A helical minibinder against a cupredoxin-like protein from Nonomuraea

The starting design is a 63-residue minibinder that lays its first and third helices against the strands of its target, an EfeO-type cupredoxin-like domain-containing protein from Nonomuraea. All structures and binding outcomes here are computed predictions, not laboratory measurements.

Target sequence: MFTSVRSAPMTRLAAVLASAALTLTVGAPAAMATPQVPAGTSGTVAVPVREGSFFIALPRHGFRAGTVNFRIKNVGWHRHALSVAGPGVRSTSAVMPPGGRTSLTVALKKGRYLLWCPVDHHRQRGMWTWIWVR

Starting design: DEEEFYSIMEEMYKQMYPKMNPEQKRKMKEKFKKNGLEGAKSLSDLSDEQMDIFMQMMQSLMQ

Predicted structure:
Amino acid sequence: MFTSVRSAPMTRLAAVLASAALTLTVGAPAAMATPQVPAGTSGTVAVPVREGSFFIALPRHGFRAGTVNFRIKNVGWHRHALSVAGPGVRSTSAVMPPGGRTSLTVALKKGRYLLWCPVDHHRQRGMWTWIWVR
Amino acid sequence: DEEEFYSIMEEMYKQMYPKMNPEQKRKMKEKFKKNGLEGAKSLSDLSDEQMDIFMQMMQSLMQ
Repeated sequence: MFTSVRSAPMTRLAAVLASAALTLTVGAPAAMATPQVPAGTSGTVAVPVREGSFFIALPRHGFRAGTVNFRIKNVGWHRHALSVAGPGVRSTSAVMPPGGRTSLTVALKKGRYLLWCPVDHHRQRGMWTWIWVR
Repeated sequence: DEEEFYSIMEEMYKQMYPKMNPEQKRKMKEKFKKNGLEGAKSLSDLSDEQMDIFMQMMQSLMQ
């Protein structure tokens, strides 16, 4: 409806689709066959997490029970980490310096989970959120 | 098994409450009454909707 006039900053580049001249259709179908199984474990769901000061951003807040690999990127200026607590889980990731990345794999059960940053009282500064698992 | 979630949230509430100024405490008390939260003995007694309201209030106050 409202085509938010400022929601399209990513089109700032006229983006000459650099790959226009390279149609590797001939012999490179393999790239799609081997996504290098990053999380590697069957049934594990990868979830990107961005942490800044002082927020935790998730692509969604609803999950199904199962194993989740939170892939965490520190996009702020402070050290950050991710703690997760709820049914069957009390886990904390490694601490990331600014610009750092880490991951945290947890087995989620039905219920609610609290997510927060345990570094330097960031939780008290509002650096927390929650998720629902069904 | 949600005990960990509720336990940590209650701890956070207990740590935040004494640091709130009188106006913040009054507004929170009014929201508690308006949304039926006054009678709860613990956060585990709240309905899902009431818990969402509580969590939103907590986040707003901790910014």

From the binder's first helix, Phe5, Ile8 and Met9 gather around target Leu114. Binder Met9, Met12, Met55, Met58 and Met62 lie against target Trp128. Around these nonpolar contacts, binder Glu2 and Asp48 form salt bridges with target Arg112, and binder Glu4 with target Arg90. Each trial mutates the template, meaning the best binder so far.

The first trial changes Glu2 to Asn and Met62 to Gln, and predicted binding is about the same. Asn2 keeps a hydrogen bond to the backbone of target Arg112 but loses the salt bridge and packing. Where Met62 lay against target Gln124 and Trp128, Gln62 touches Gly126 and hydrogen-bonds to Trp128 in a shifted pose. Either the lost contacts matter little or the new ones compensate. The template stays.

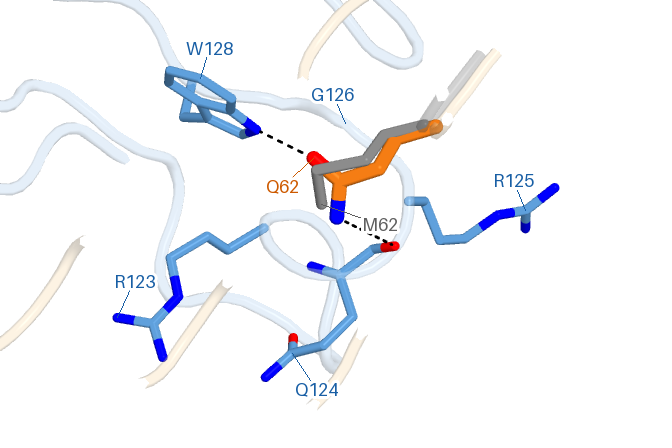
Binder Met62 to Gln near target Gln124, Gly126 and Trp128, with the old side chain gray, the new one orange and target residues blue. Only one of the repeated predictions is pictured each time, with dashes for its possible hydrogen bonds; a bond that most other predictions lack is treated as absent in the text.

With Asp1 to Val and Met12 to Tyr, the modelled interaction gets much weaker. Asp1 only grazed the target, whereas Met12 rested against target Arg123 and Trp128. The variant has no reliable pose, but a rigid ring may not fit where flexible methionine does.

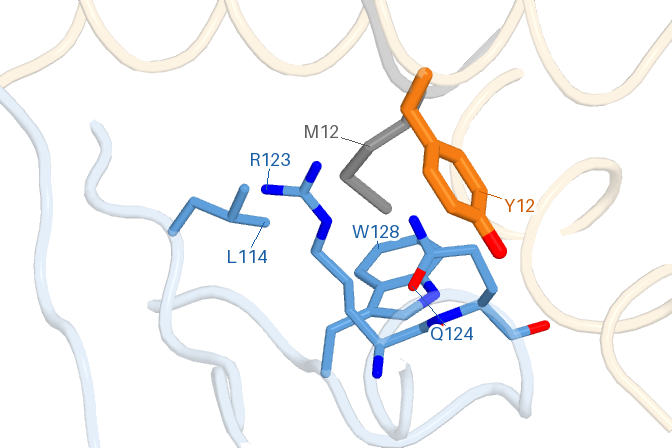
Binder Met12 to Tyr, with target Leu114, Arg123, Gln124 and Trp128.

Tyr17 to Val with Met55 to Leu is favored by the calculation. Position 17 makes no lasting target contact in either form, and Leu55 meets target Trp128 and Trp130 as methionine did. The pose shifts, and binder Tyr6 loses its hydrogen bond to target Arg112. Leucine may cover the indole rings with less flexibility to give up, though neither mutation is tested alone. Both enter the template.

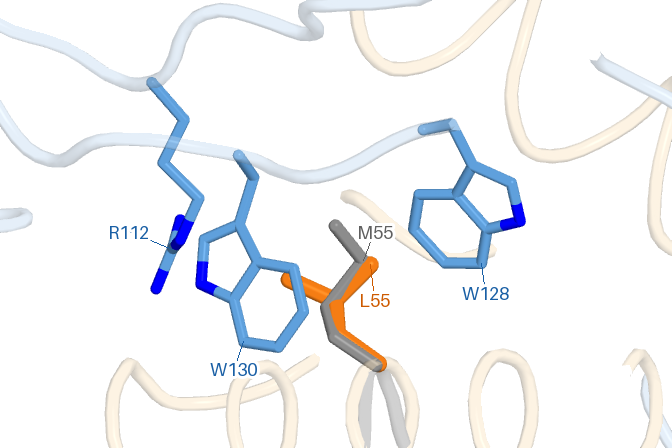
Binder Met55 to Leu, with target Arg112, Trp128 and Trp130.

A variant carrying Leu43 to Tyr and Leu55 to Lys is predicted to bind far more weakly. Leu43, in a loop, had no persistent target contact, while Leu55 covered target Trp128 and Trp130. No dependable pose emerges. Burying a positive charge in that nonpolar contact is a plausible cost, but the tyrosine may contribute.

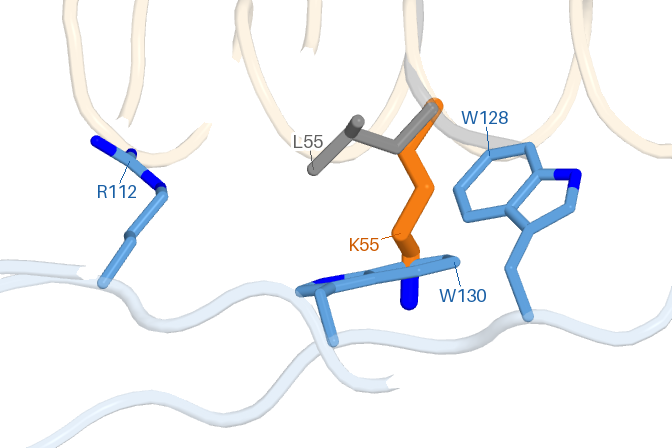
Binder Leu55 to Lys, with target Arg112, Trp128 and Trp130.

Glu4 to Asp with Leu55 to Glu is strongly disfavored by the calculation, which again cannot place the binder with confidence. The shorter aspartate may struggle to reach target Arg90, and Glu55 puts a carboxylate where leucine met the tryptophans. Together with the lysine result, this suggests that position 55 should be nonpolar.

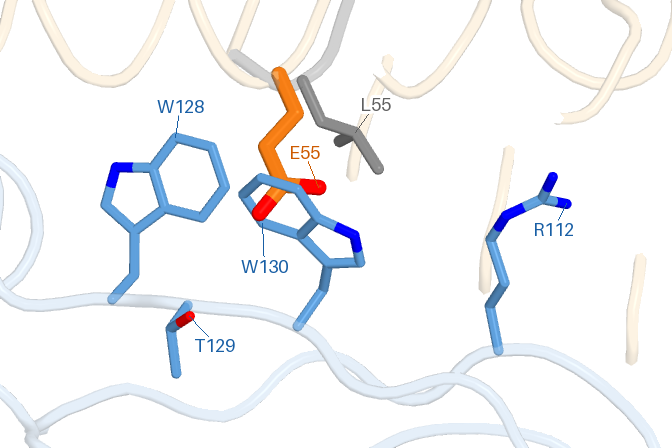
Binder Leu55 to Glu, with target Arg112, Trp128, Thr129 and Trp130.

Next, Leu43 to Tyr is paired with Gln56 to Phe, and predicted binding is much weaker. Gln56 had rested on target Trp130, and the variant's pose is too uncertain to interpret. Tyr43 is common to two large losses, which casts suspicion on its bulk without clearing Phe56.

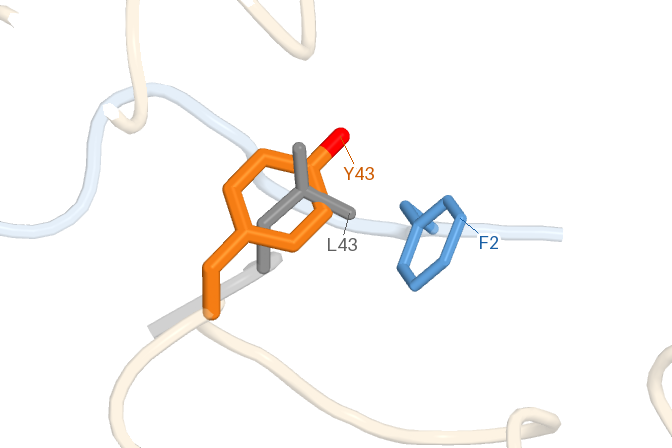
Binder Leu43 to Tyr, with target Phe2.

Changing Glu4 to Asn and Gln63 to Glu weakens the modelled interaction. Neutral Asn4 touches target Ala85 but has no salt bridge to Arg90, and position 63 loses a glancing contact with target Gly126. As the pose shifts, binder Glu2 loses its packing and backbone hydrogen bond at target Arg112, while binder Asp52 gains a salt bridge there. The missing charge pair at position 4 is a likely contributor.

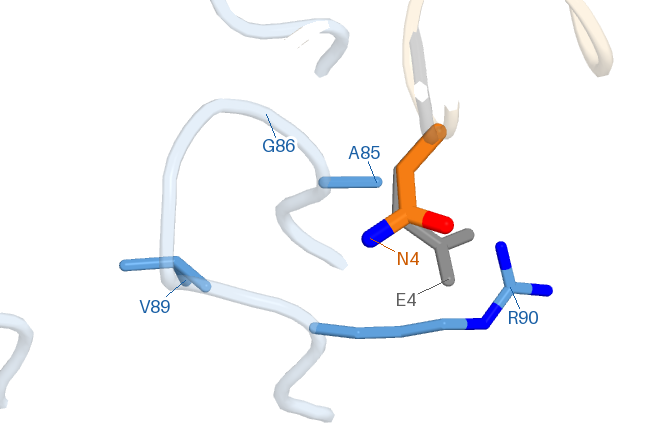
Binder Glu4 to Asn, with target Ala85, Gly86, Val89 and Arg90.

The calculation heavily disfavors Met12 to Asp with Met58 to Trp. Both methionines lay against target Trp128, and the variant finds no convincing pose. Aspartate would be costly to strip of water there, and tryptophan may crowd the site; either could explain the loss.

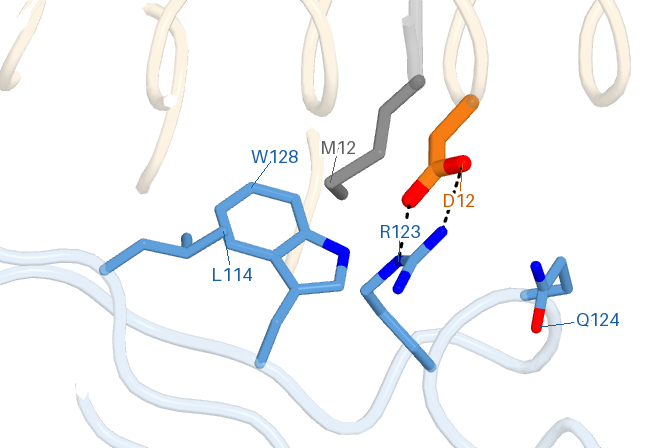
Binder Met12 to Asp, with target Leu114, Arg123, Gln124 and Trp128.

With Ile8 to Glu and Leu43 to Val, the design is predicted to bind more weakly. Ile8 touched target Leu114 and Trp116. In a shifted pose, Glu8 keeps Trp116 and forms salt bridges with target Arg90 and Arg123, but leaves Leu114. Binder Met12 picks up that leucine, binder Met9 loses target Trp128, and position 43 still has no stable contact. The new salt bridges apparently do not repay the disturbed nonpolar packing.

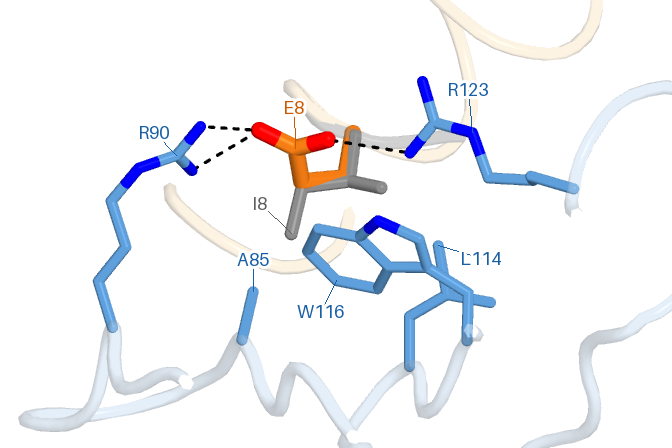
Binder Ile8 to Glu, with target Arg90, Leu114, Trp116 and Arg123.

Met9 to Leu and Leu43 to Ile together strengthen the modelled interaction. Leu9 keeps target Leu114 while releasing Trp128, and Ile43 now reaches Phe2 near the target's amino terminus. The pose shifts, and binder Gln15 gains a hydrogen bond to target Arg123. Both mutations change shape while staying hydrophobic, so improved fit is a reasonable inference. The pair is carried forward.

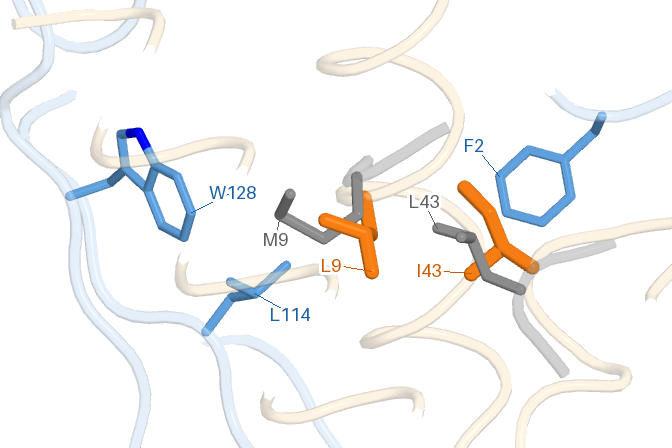
Binder Met9 to Leu and Leu43 to Ile, with target Phe2, Leu114 and Trp128.

After Leu9 to Tyr and Asp52 to Leu, predicted binding falls sharply, and no pose can be trusted. Tyrosine may be too large for the place Leu9 held against target Leu114, and a leucine side chain cannot replace the hydrogen bond between Asp52 and target Trp132.

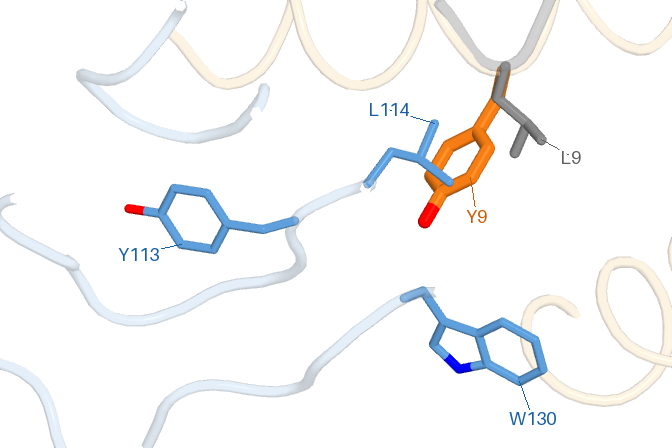
Binder Leu9 to Tyr, with target Tyr113, Leu114 and Trp130.

Ile8 to Val with Lys14 to Glu is predicted to bind more tightly. The smaller Val8 keeps target Leu114 and Trp116 and exchanges Arg90 for Ala85. Lys14 only brushed target Val5, but Glu14 settles against Val5 and Arg6, where a negative charge may be more welcome. At target Arg112, a salt bridge from binder Asp52 replaces that from Glu2, while binder Asp48 leaves target Trp132. Either mutation could supply the gain, and the template takes both.

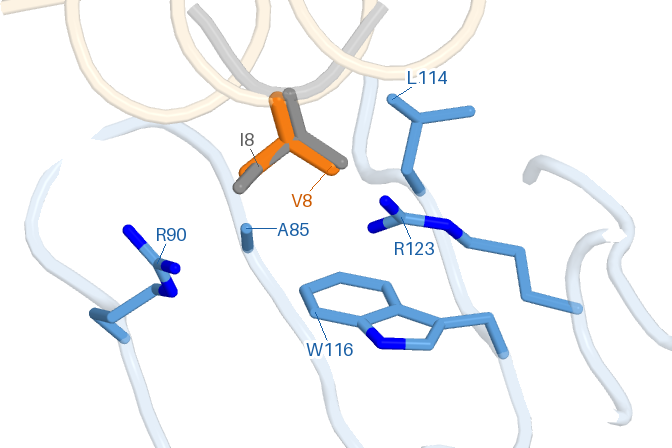
Binder Ile8 to Val, with target Ala85, Arg90, Leu114 and Trp116.

Glu14 to Pro with Gln15 to His makes the modelled interaction far weaker. The old residues met target Val5, Arg6 and Arg123. The new ones sit in a different pose altogether, both near target Arg112 and Trp132. Proline may distort the first helix, and the loss of Gln15's hydrogen bond to Arg123 may add to the cost.

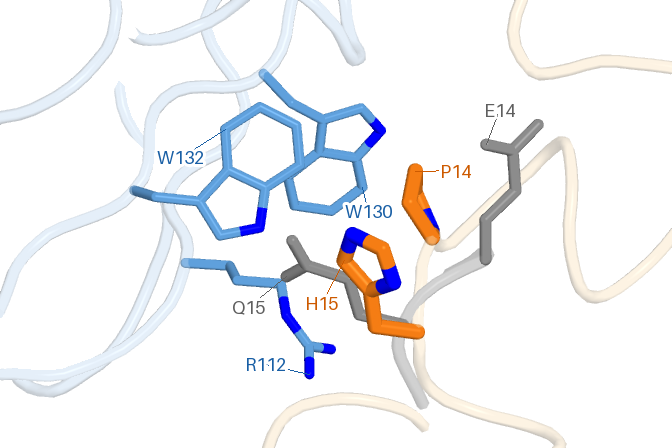
Binder Glu14 to Pro and Gln15 to His, with target Arg112, Trp130 and Trp132.

The trial of Phe5 to Leu and Leu46 to Met gives much weaker predicted binding. Leu5 still touches target Arg112 and Leu114 but no longer Tyr113, while position 46 stays against target Phe2. Binder Glu4 comes away from target Ala85 and Gly86, and new packing elsewhere does not compensate. The broad phenyl ring probably fills this site better than leucine can.

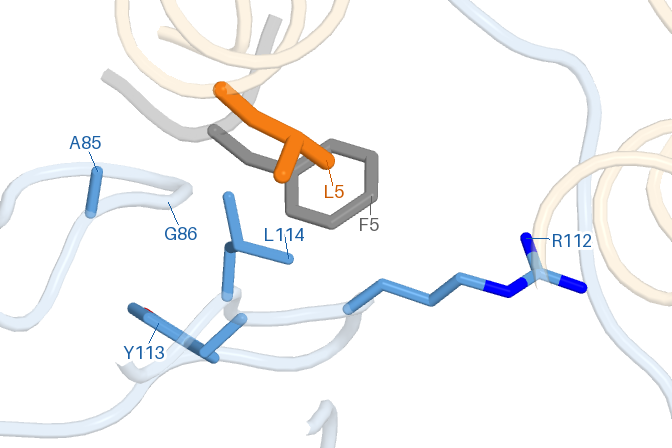
Binder Phe5 to Leu, with target Arg112, Tyr113 and Leu114.

The calculation favors Leu37 to Met with Met51 to Thr, and both join the template. Position 37 has no consistent target contact before or after, and Thr51 lies against target Arg112 as methionine did, so these contacts do not explain the gain. It may be indirect, since binder Glu2 gains packing against target Pro87 and Gly111 and a hydrogen bond to the Arg112 backbone.

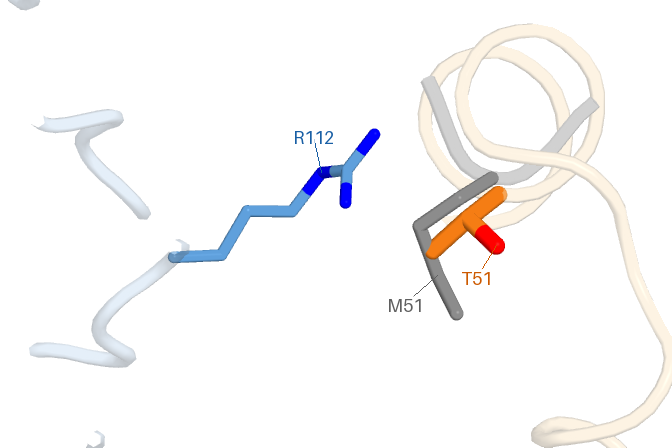
Binder Met51 to Thr, with target Arg112.

With Glu4 to His and Val8 to Met, the modelled interaction gets weaker. His4 adds a contact with target Val89 but forfeits the salt bridge to Arg90. Met8 keeps target Leu114 and Trp116 and extends to Arg123, while binder Glu2 loses its hydrogen bond and salt bridge to target Arg112. The extra packing seems a poor exchange for these polar interactions.

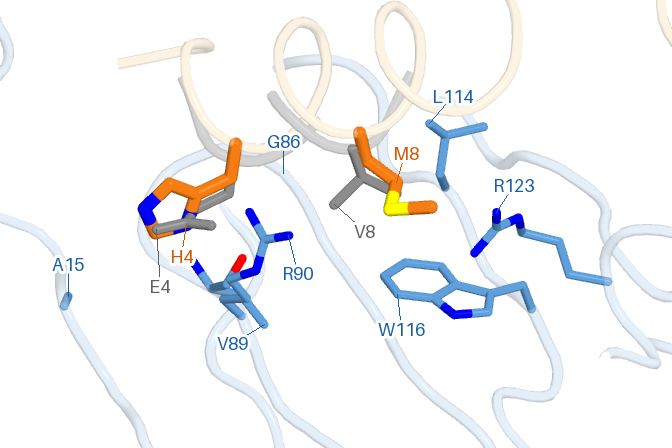
Binder Glu4 to His and Val8 to Met, with target Val89, Arg90, Leu114, Trp116 and Arg123.

The best design carries Ile8 to Val, Met9 to Leu, Lys14 to Glu, Tyr17 to Val, Leu37 to Met, Leu43 to Ile, Met51 to Thr and Met55 to Leu. It has a confidently modelled interface and is predicted to bind far more tightly than the starting design.

Final design: DEEEFYSVLEEMYEQMVPKMNPEQKRKMKEKFKKNGMEGAKSISDLSDEQTDIFLQMMQSLMQ

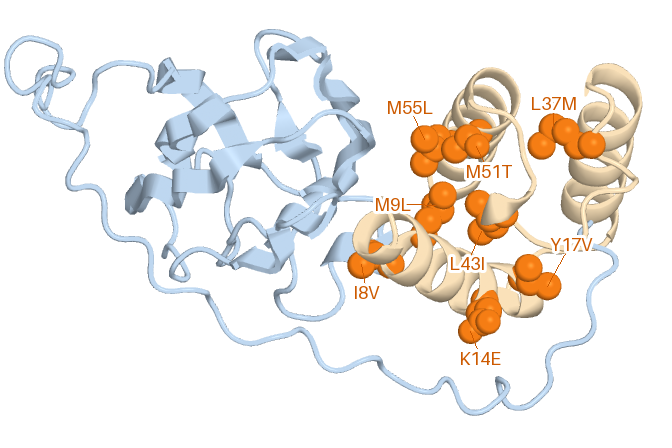
The final complex, with the target pale blue, the binder pale orange and side chains that differ from the start as orange spheres.

The predictions favor a closely fitted nonpolar face over target Leu114, Trp116, Trp128 and Trp130, although paired mutations leave each position's share an inference. On the binder, this means phenylalanine at 5, a small branched side chain at 8, leucine at 9 and 55, and methionine at 12 and 58. A further hydrophobic group, including binder Phe32, Ile43, Leu46 and Phe54, receives target Phe2.

Around that face, the predictions favor acidic and polar partners for the target's arginines: binder Glu4 for Arg90, Glu11 and Gln15 for Arg123, Glu14 near Arg6, and Glu2, Asp48 and Asp52 for Arg112, though the Glu2 salt bridge appears dispensable. They disfavor designs that put charge at binder positions 8, 12 or 55, large aromatic rings at 9, 12, 43, 56 or 58, or proline within the first helix, and those that replace Glu4 or shrink Phe5.